# Editing a minibinder against a DNA repair methyltransferase

This site on methylated-DNA--protein-cysteine methyltransferase, from Eubacteriales, mixes greasy and charged side chains across helices and loops. The chemical problem is to cover the former without stranding the latter away from water.

Target sequence: MTKREAATIFNKKKCMAGTPVGELELVEDGKGICSLSFGASSENGDVPEEETELLLEAKRQLLEYFAGERKQFELPLSLHGTEFQMRDWEALLAIPYGETRSYGEIAAAIGCPKGSRAVGMANRSNPVAIIVPCHRVIGADGSLTGYAGKNKALDIKAYLLKLEGVKL

Starting binder, 88 residues: SPPPVAEELKAIIEKLKEIIKELREAKKTGDKKYKRDARRYLKKQFKKAKQRYIEIAIDEDEEDEEIIDEIEALFEEIDDLLEEMDEQ

Predicted structure:
Amino acid sequence: MTKREAATIFNKKKCMAGTPVGELELVEDGKGICSLSFGASSENGDVPEEETELLLEAKRQLLEYFAGERKQFELPLSLHGTEFQMRDWEALLAIPYGETRSYGEIAAAIGCPKGSRAVGMANRSNPVAIIVPCHRVIGADGSLTGYAGKNKALDIKAYLLKLEGVKL
Amino acid sequence: SPPPVAEELKAIIEKLKEIIKELREAKKTGDKKYKRDARRYLKKQFKKAKQRYIEIAIDEDEEDEEIIDEIEALFEEIDDLLEEMDEQ
Repeated sequence: MTKREAATIFNKKKCMAGTPVGELELVEDGKGICSLSFGASSENGDVPEEETELLLEAKRQLLEYFAGERKQFELPLSLHGTEFQMRDWEALLAIPYGETRSYGEIAAAIGCPKGSRAVGMANRSNPVAIIVPCHRVIGADGSLTGYAGKNKALDIKAYLLKLEGVKL
Repeated sequence: SPPPVAEELKAIIEKLKEIIKELREAKKTGDKKYKRDARRYLKKQFKKAKQRYIEIAIDEDEEDEEIIDEIEALFEEIDDLLEEMDEQ
């Protein structure tokens, strides 16, 4: 175990949030929300379960979002990735509730107009699903492929877009 | 001189295939600690390969689409294996 990995584990806390799309696992690292995933992950098995003030606030905002009462998240995020990944995730955060963008539109917006496939891969690496709204990126033909890499995840993506008022 | 983009993509393919092979071998073991440690290590190797692919894919206009399609298929296979191994 590296020194960075050991320090990360000691600073992290996690909790679960029950939602219409199932249990969500939230993780924070003392600086902000650093992970949101669908279901518990064995990767976080050593992270202590504790409902910190930040995790409770994140859970509250998620429940408001699923109730249709919240359109913007107001939470500190602690995101780590390559320079391209960070640019992509920042561009995702700029997509308004109820709107969509194509992979090509995001690629152009971040200065890499040929990088639609790279945007798709960066979206798959999104550490904080829903709050960083990768579900708002769809194919130029309207297809939902590419969200989390699974058919089950496509049902969740469709649910989130429908919740936000997007016609599919 | 730096290797051509196609050679770098083929190197990524070979790394991804090695990761799949090692994941499949680890999945067969009844040793839970070994399986968990192998999954964790191989997931880190997969993350590095994905990051390398993203760096290359920014300028992929002249790439053989079959090579790109193969890489993306291997990504999906690794995602599936990692999720299957995450099941208790």

Every structure and binding verdict here comes from computation, not experiment. Each round edits the incumbent, the best design so far. Residues are the binder's unless labelled as the target's.

## Round 1: tyrosine in place of Phe75, tryptophan in place of Glu83

Both positions lie on helix 3, with unknown partners because the starting design cannot be reliably docked. Carrying these edits, the binder is predicted to attach more firmly, and it becomes the incumbent. Tyr75 rests against target Met121, while Trp83 grazes target Phe38. Aromatic cover for these nonpolar groups may help settle the helix.

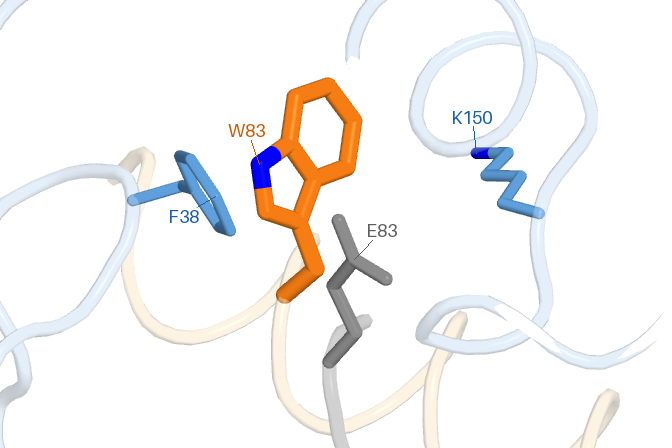
Tryptophan in place of Glu83 near target Phe38 and Lys150, with the old side chain gray, the new orange and target residues blue. Dashes in these pictures mark polar contacts in a single prediction; the text follows the consensus of the predictions, so the two can differ.

## Round 2: threonine in place of Lys44, glutamate in place of Ile68

Lys44, on helix 2, pairs with target Glu5; Ile68, on helix 3, leans on target Arg117. With the incumbent as baseline, the edits lower predicted affinity and are dropped. The variant has no dependable placement. Losing a salt bridge or nonpolar contact with the arginine could be responsible.

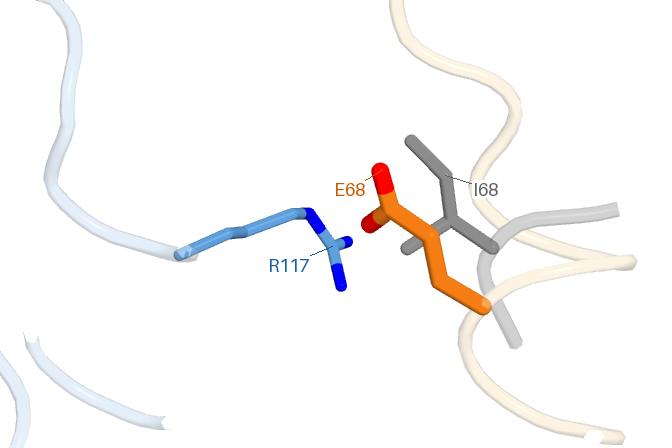
Glutamate in place of Ile68 beside target Arg117, overlaid on the earlier pose.

## Round 3: tryptophan in place of Glu60, glutamate in place of Asp79

Loop residue Glu60 brushes target Lys114, and Asp79, on helix 3, forms a salt bridge with target Arg124. The variant behaves in the model much like the incumbent, which stays. Trp60 finds no lasting partner and Glu79 keeps the bridge, so either acid length seems acceptable.

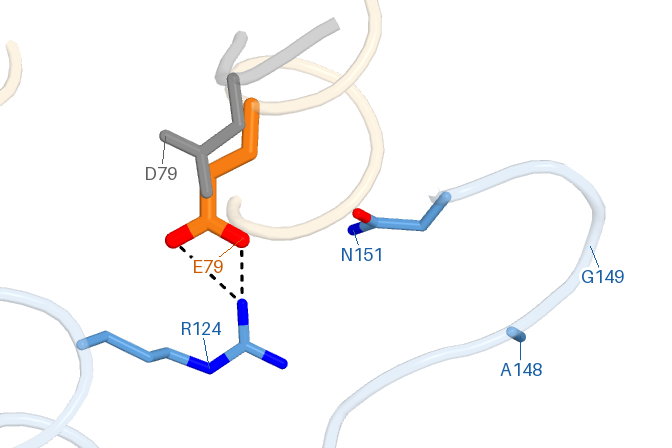
Glutamate in place of Asp79, with target Arg124, Ala148, Gly149 and Asn151.

## Round 4: aspartate in place of Glu60, lysine in place of Glu72

Glu60 skims target Lys114, while Glu72, on helix 3, pairs with target Arg117. What this variant does to predicted binding is reduce it, and it is discarded. Its docking is uncertain. Since position 60 has tolerated a larger change, repulsion between Lys72 and the arginine is the likelier cause.

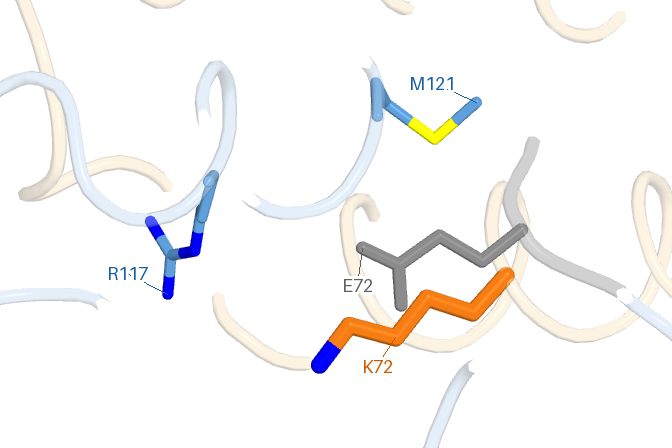
Lysine in place of Glu72, with target Arg117 and Met121.

## Round 5: methionine in place of Lys43, lysine in place of Tyr53

On helix 2, Lys43 lies along target Glu43 in a salt bridge, and Tyr53 covers target Met121. Under these edits, the modelled interface becomes far weaker, so the incumbent stands. No trustworthy pose emerges. Removing an ion pair and putting charge beside the methionine could both be costly.

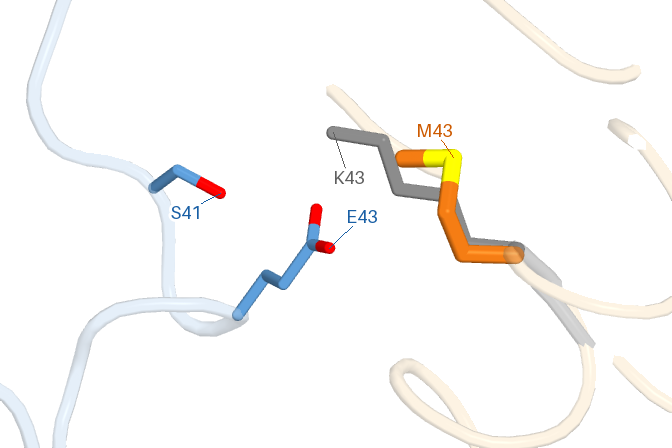
Methionine in place of Lys43 near target Ser41 and Glu43, overlaid on the earlier pose.

## Round 6: tyrosine in place of Arg39, methionine in place of Ile58

On helix 2, Arg39 hydrogen-bonds to target Ser42 and Ile58 meets target Phe84. The predicted result is a large improvement on the incumbent, and both edits carry forward. Tyr39 lies across target Ser42 and Glu43, Met58 retains the phenylalanine contact, and Tyr53 gains target Arg117. A broad ring and a flexible, unbranched chain may fit better, though their contributions cannot be separated.

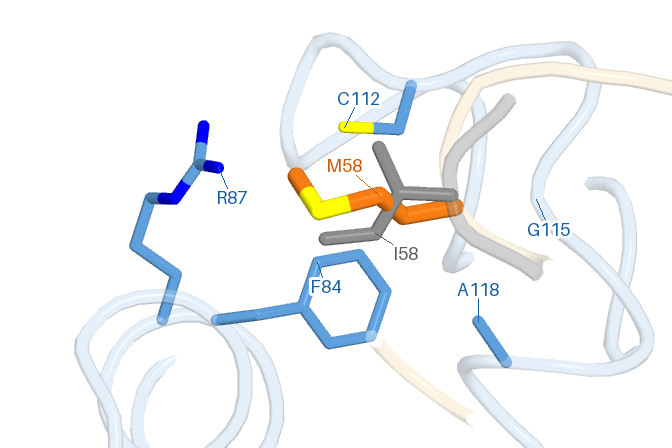
Methionine in place of Ile58, with target Phe84, Arg87, Cys112, Gly115 and Ala118.

## Round 7: threonine in place of Met58, threonine in place of Glu87

Met58 sits against target Phe84; Glu87, on helix 3, just reaches target Lys152. With both threonines, the binder is expected to attach far less firmly and is set aside. Thr58 still meets the phenylalanine, but Thr87 has no steady partner. Helix 3 gains contacts, while Tyr39 and Arg40 lose target Glu43 and Lys50 loses target Met121. Short, polar threonine may seat helix 2 poorly.

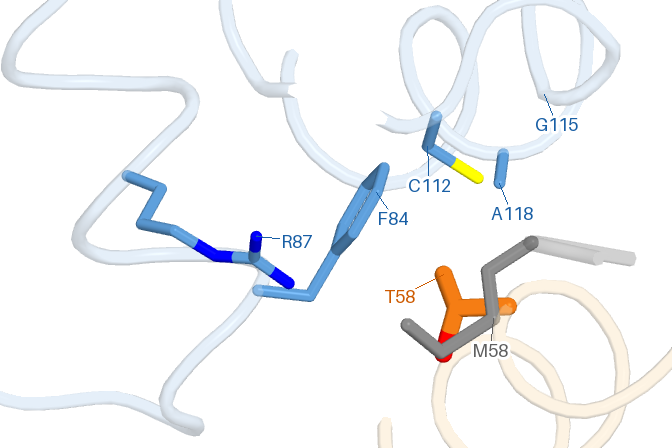
Threonine in place of Met58, with target Phe84, Arg87 and Cys112.

## Round 8: histidine in place of Asp59, glutamate in place of Asp61

Both loop aspartates graze target Lys114, and Asp61 also skims target Arg117. The edits keep predicted affinity near baseline and are not adopted. His59 makes no lasting contact, Glu61 settles against the lysine, and Ala57 picks up the arginine. This loop appears peripheral.

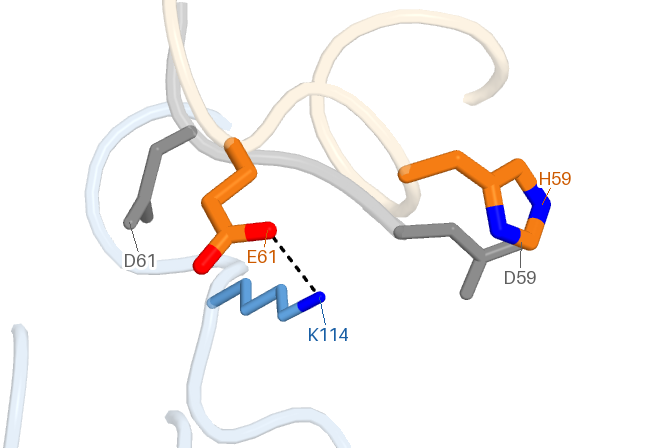
Histidine in place of Asp59 and glutamate in place of Asp61, near target Lys114.

## Round 9: glutamate in place of Met58, phenylalanine in place of Tyr75

Met58 contacts target Phe84, and Tyr75 contacts target Met121. The variant models as a compromised binder, leaving the incumbent unchanged. Both contacts survive and Glu58 adds a salt bridge to target Arg87, but Tyr53 loses target Arg117. The bridge may not repay the cost of dehydrating a carboxylate beside phenylalanine; the missing tyrosine hydroxyl could also matter.

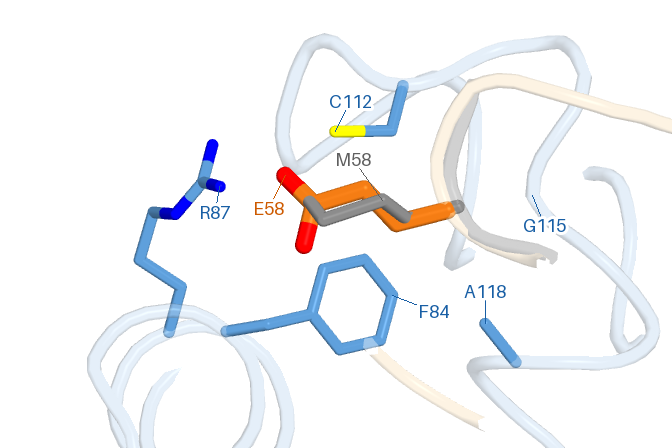
Glutamate in place of Met58, with target Phe84 and Arg87.

## Round 10: glutamine in place of Lys50, tyrosine in place of Ile68

Lys50, on helix 2, leans on target Met121, and Ile68 on target Arg117. The pair improves predicted binding greatly, giving a new incumbent. Gln50 and Tyr68 keep those partners. Ala57 and Asp69 engage the arginine as Tyr53 releases it, and Lys47 pairs with target Glu43. Plausibly, neutral glutamine suits this arginine-rich helix better than lysine, while tyrosine offers the arginine a flat face.

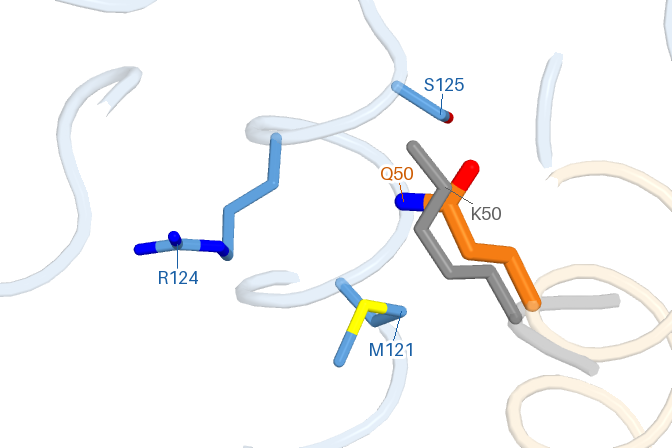
Glutamine in place of Lys50, with target Met121, Arg124 and Ser125.

## Round 11: leucine in place of Ile12, aspartate in place of Glu65

Ile12, on helix 1, has no regular target partner; Glu65, on helix 3, pairs with target Arg117. The computed interface becomes neither clearly stronger nor weaker, and the incumbent remains. Leu12 is likewise unengaged and Asp65 preserves the bridge, suggesting that reach is not limiting here.

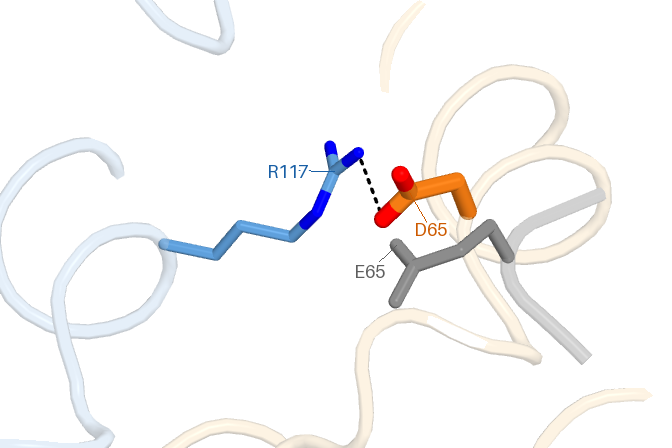
Aspartate in place of Glu65, beside target Arg117.

## Round 12: histidine in place of Tyr39, glutamine in place of Ala57

Tyr39 spans target Ser42 and Glu43, while Ala57, on helix 2, nestles against target Arg117 and Ala118. The prediction is a large regression, and neither edit is kept. His39 holds only the glutamate, and Gln57 merely brushes the arginine. Lys47, Gln50 and Gln51 also lose contacts, as though the larger residue at 57 pushes helix 2 away.

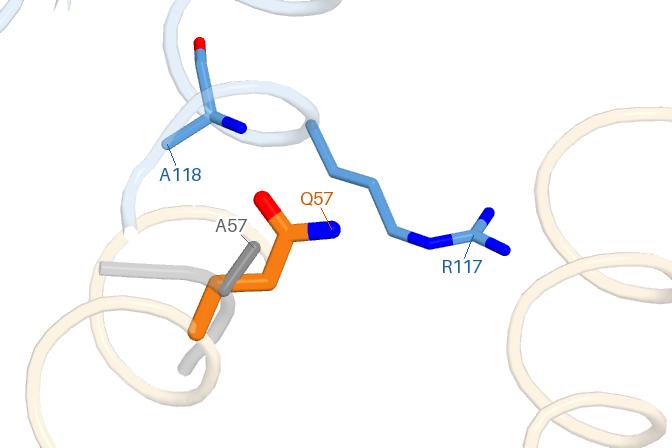
Glutamine in place of Ala57, with target Arg117 and Ala118.

## Round 13: asparagine in place of Gln51, leucine in place of Ala57

Gln51, on helix 2, touches target Thr82 and hydrogen-bonds to target Gln85; Ala57 adjoins target Arg117 and Ala118. So edited, the binder is predicted to hold less firmly and is passed over. Both replacements keep their partners, and the binder's tail gains hydrogen bonds. However, Ile54 loses target Gln85 and Ala122, and Lys47 its salt bridge. Bulk at 57 again may displace the helix.

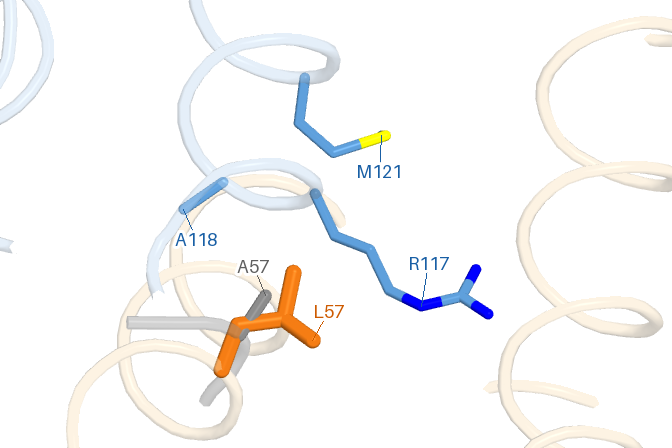
Leucine in place of Ala57, with target Arg117, Ala118 and Met121.

## Round 14: leucine in place of Arg36, asparagine in place of Glu87

Arg36, on helix 2, lightly touches target Ser42 and Asp46; Glu87 now pairs with target Lys152. The edits leave expected affinity around baseline, so the incumbent holds. Leu36 rests on the serine and Asn87 loses the bridge. Either that bridge is worth little or the changes cancel.

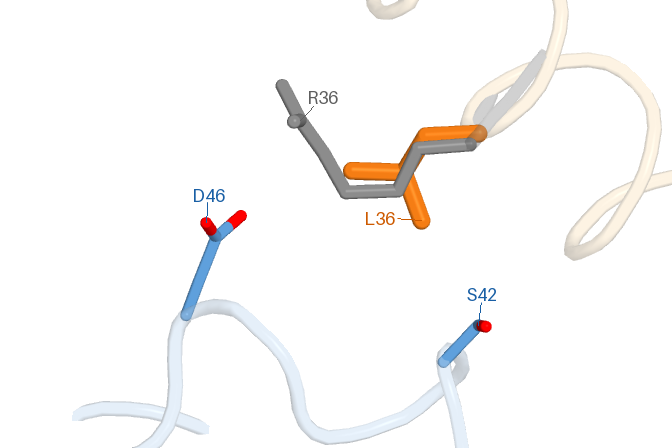
Leucine in place of Arg36, with target Ser42 and Asp46.

## Round 15: phenylalanine in place of Tyr39, tyrosine in place of Asp69

Tyr39 covers target Ser42 and Glu43, and Asp69, on helix 3, pairs with target Arg117. The variant behaves as a poorer binder in the model and is dropped. Neither new ring finds a steady partner. Arg36 gains a bridge to target Asp46, but Asp80 loses its hydrogen bond to target Lys150. The lost hydroxyl, the lost charge or both may explain the decline.

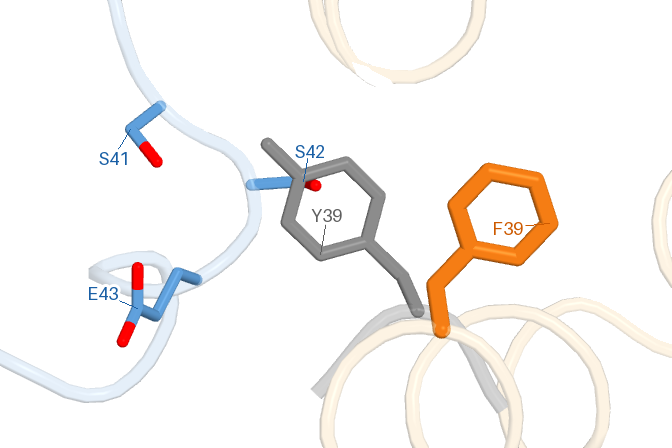
Phenylalanine in place of Tyr39, with target Ser41, Ser42 and Glu43.

## Round 16: tyrosine in place of Met58, glutamine in place of Asp79

Met58 now touches target Phe84 and Cys112, while Asp79 pairs with target Arg124. These edits reduce predicted binding and are not retained. Tyr58 keeps the phenylalanine and makes a backbone hydrogen bond with target Gly115, but loses the cysteine. Gln79 only skims target Arg124, Ala148 and Gly149. Glutamate's earlier tolerance suggests that 79 needs charge, though the rigid ring may share responsibility.

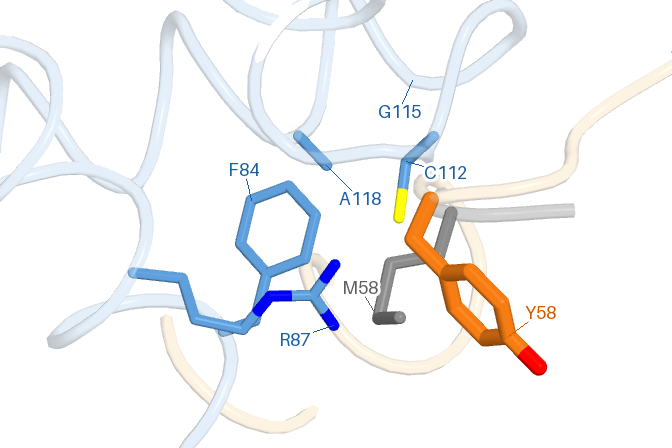
Tyrosine in place of Met58, with target Phe84, Cys112 and Gly115.

## Round 17: lysine in place of Ile54, tryptophan in place of Met58

Ile54, on helix 2, sits among target Phe84, Gln85, Met121 and Ala122, next to Met58 against target Phe84 and Cys112. Under these edits, the predicted interface becomes far weaker, and the incumbent stays. The variant cannot be placed with confidence. Buried charge at 54 and crowding at 58 are both plausible causes.

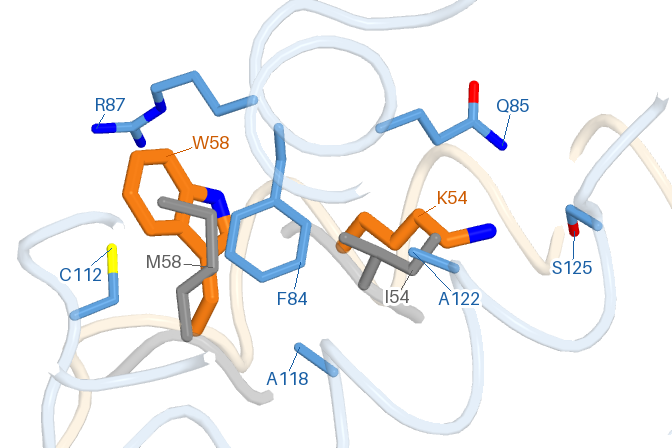
Lysine in place of Ile54 and tryptophan in place of Met58, with target Phe84, Gln85, Cys112 and Ala122.

## What this target wants from a binder

The best design comes from round 10 and carries Tyr39, Gln50, Met58, Tyr68, Tyr75 and Trp83. It is predicted to bind far better than the start, with a confidently modelled interface.

Final sequence: SPPPVAEELKAIIEKLKEIIKELREAKKTGDKKYKRDAYRYLKKQFKKAQQRYIEIAMDEDEEDEEIYDEIEALYEEIDDLLWEMDEQ

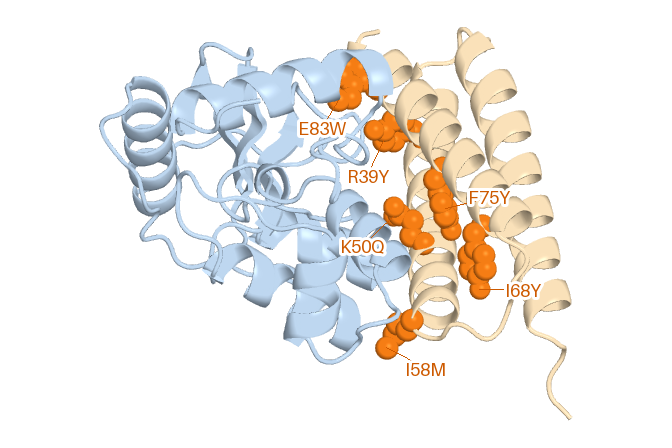
The final complex, with target pale blue, binder pale orange and side chains differing from the start as orange spheres.

Because edits came in pairs, single-position preferences remain inferences. The predictions favor an uncharged centre: Ile54 and flexible Met58 against target Phe84, small Ala57 against target Ala118, and Gln50, Tyr53 and Tyr75 around target Met121.

Around that centre, they favor complementary charge. Acids at 65, 69 and 72 join Tyr68 at target Arg117, and an acid at 79 meets target Arg124. Tyr39, Arg40, Lys43 and Lys47 engage the target loop around Glu43. Gln51 hydrogen-bonds to target Gln85, and Trp83 lies against target Phe38 and Lys152.

The predictions argue against charge at 53, 54 or 58, threonine or large rings at 58, bulk at 57, replacing Tyr39, and removing the acids that face the target's arginines. Loop positions 59 to 61 appear more forgiving.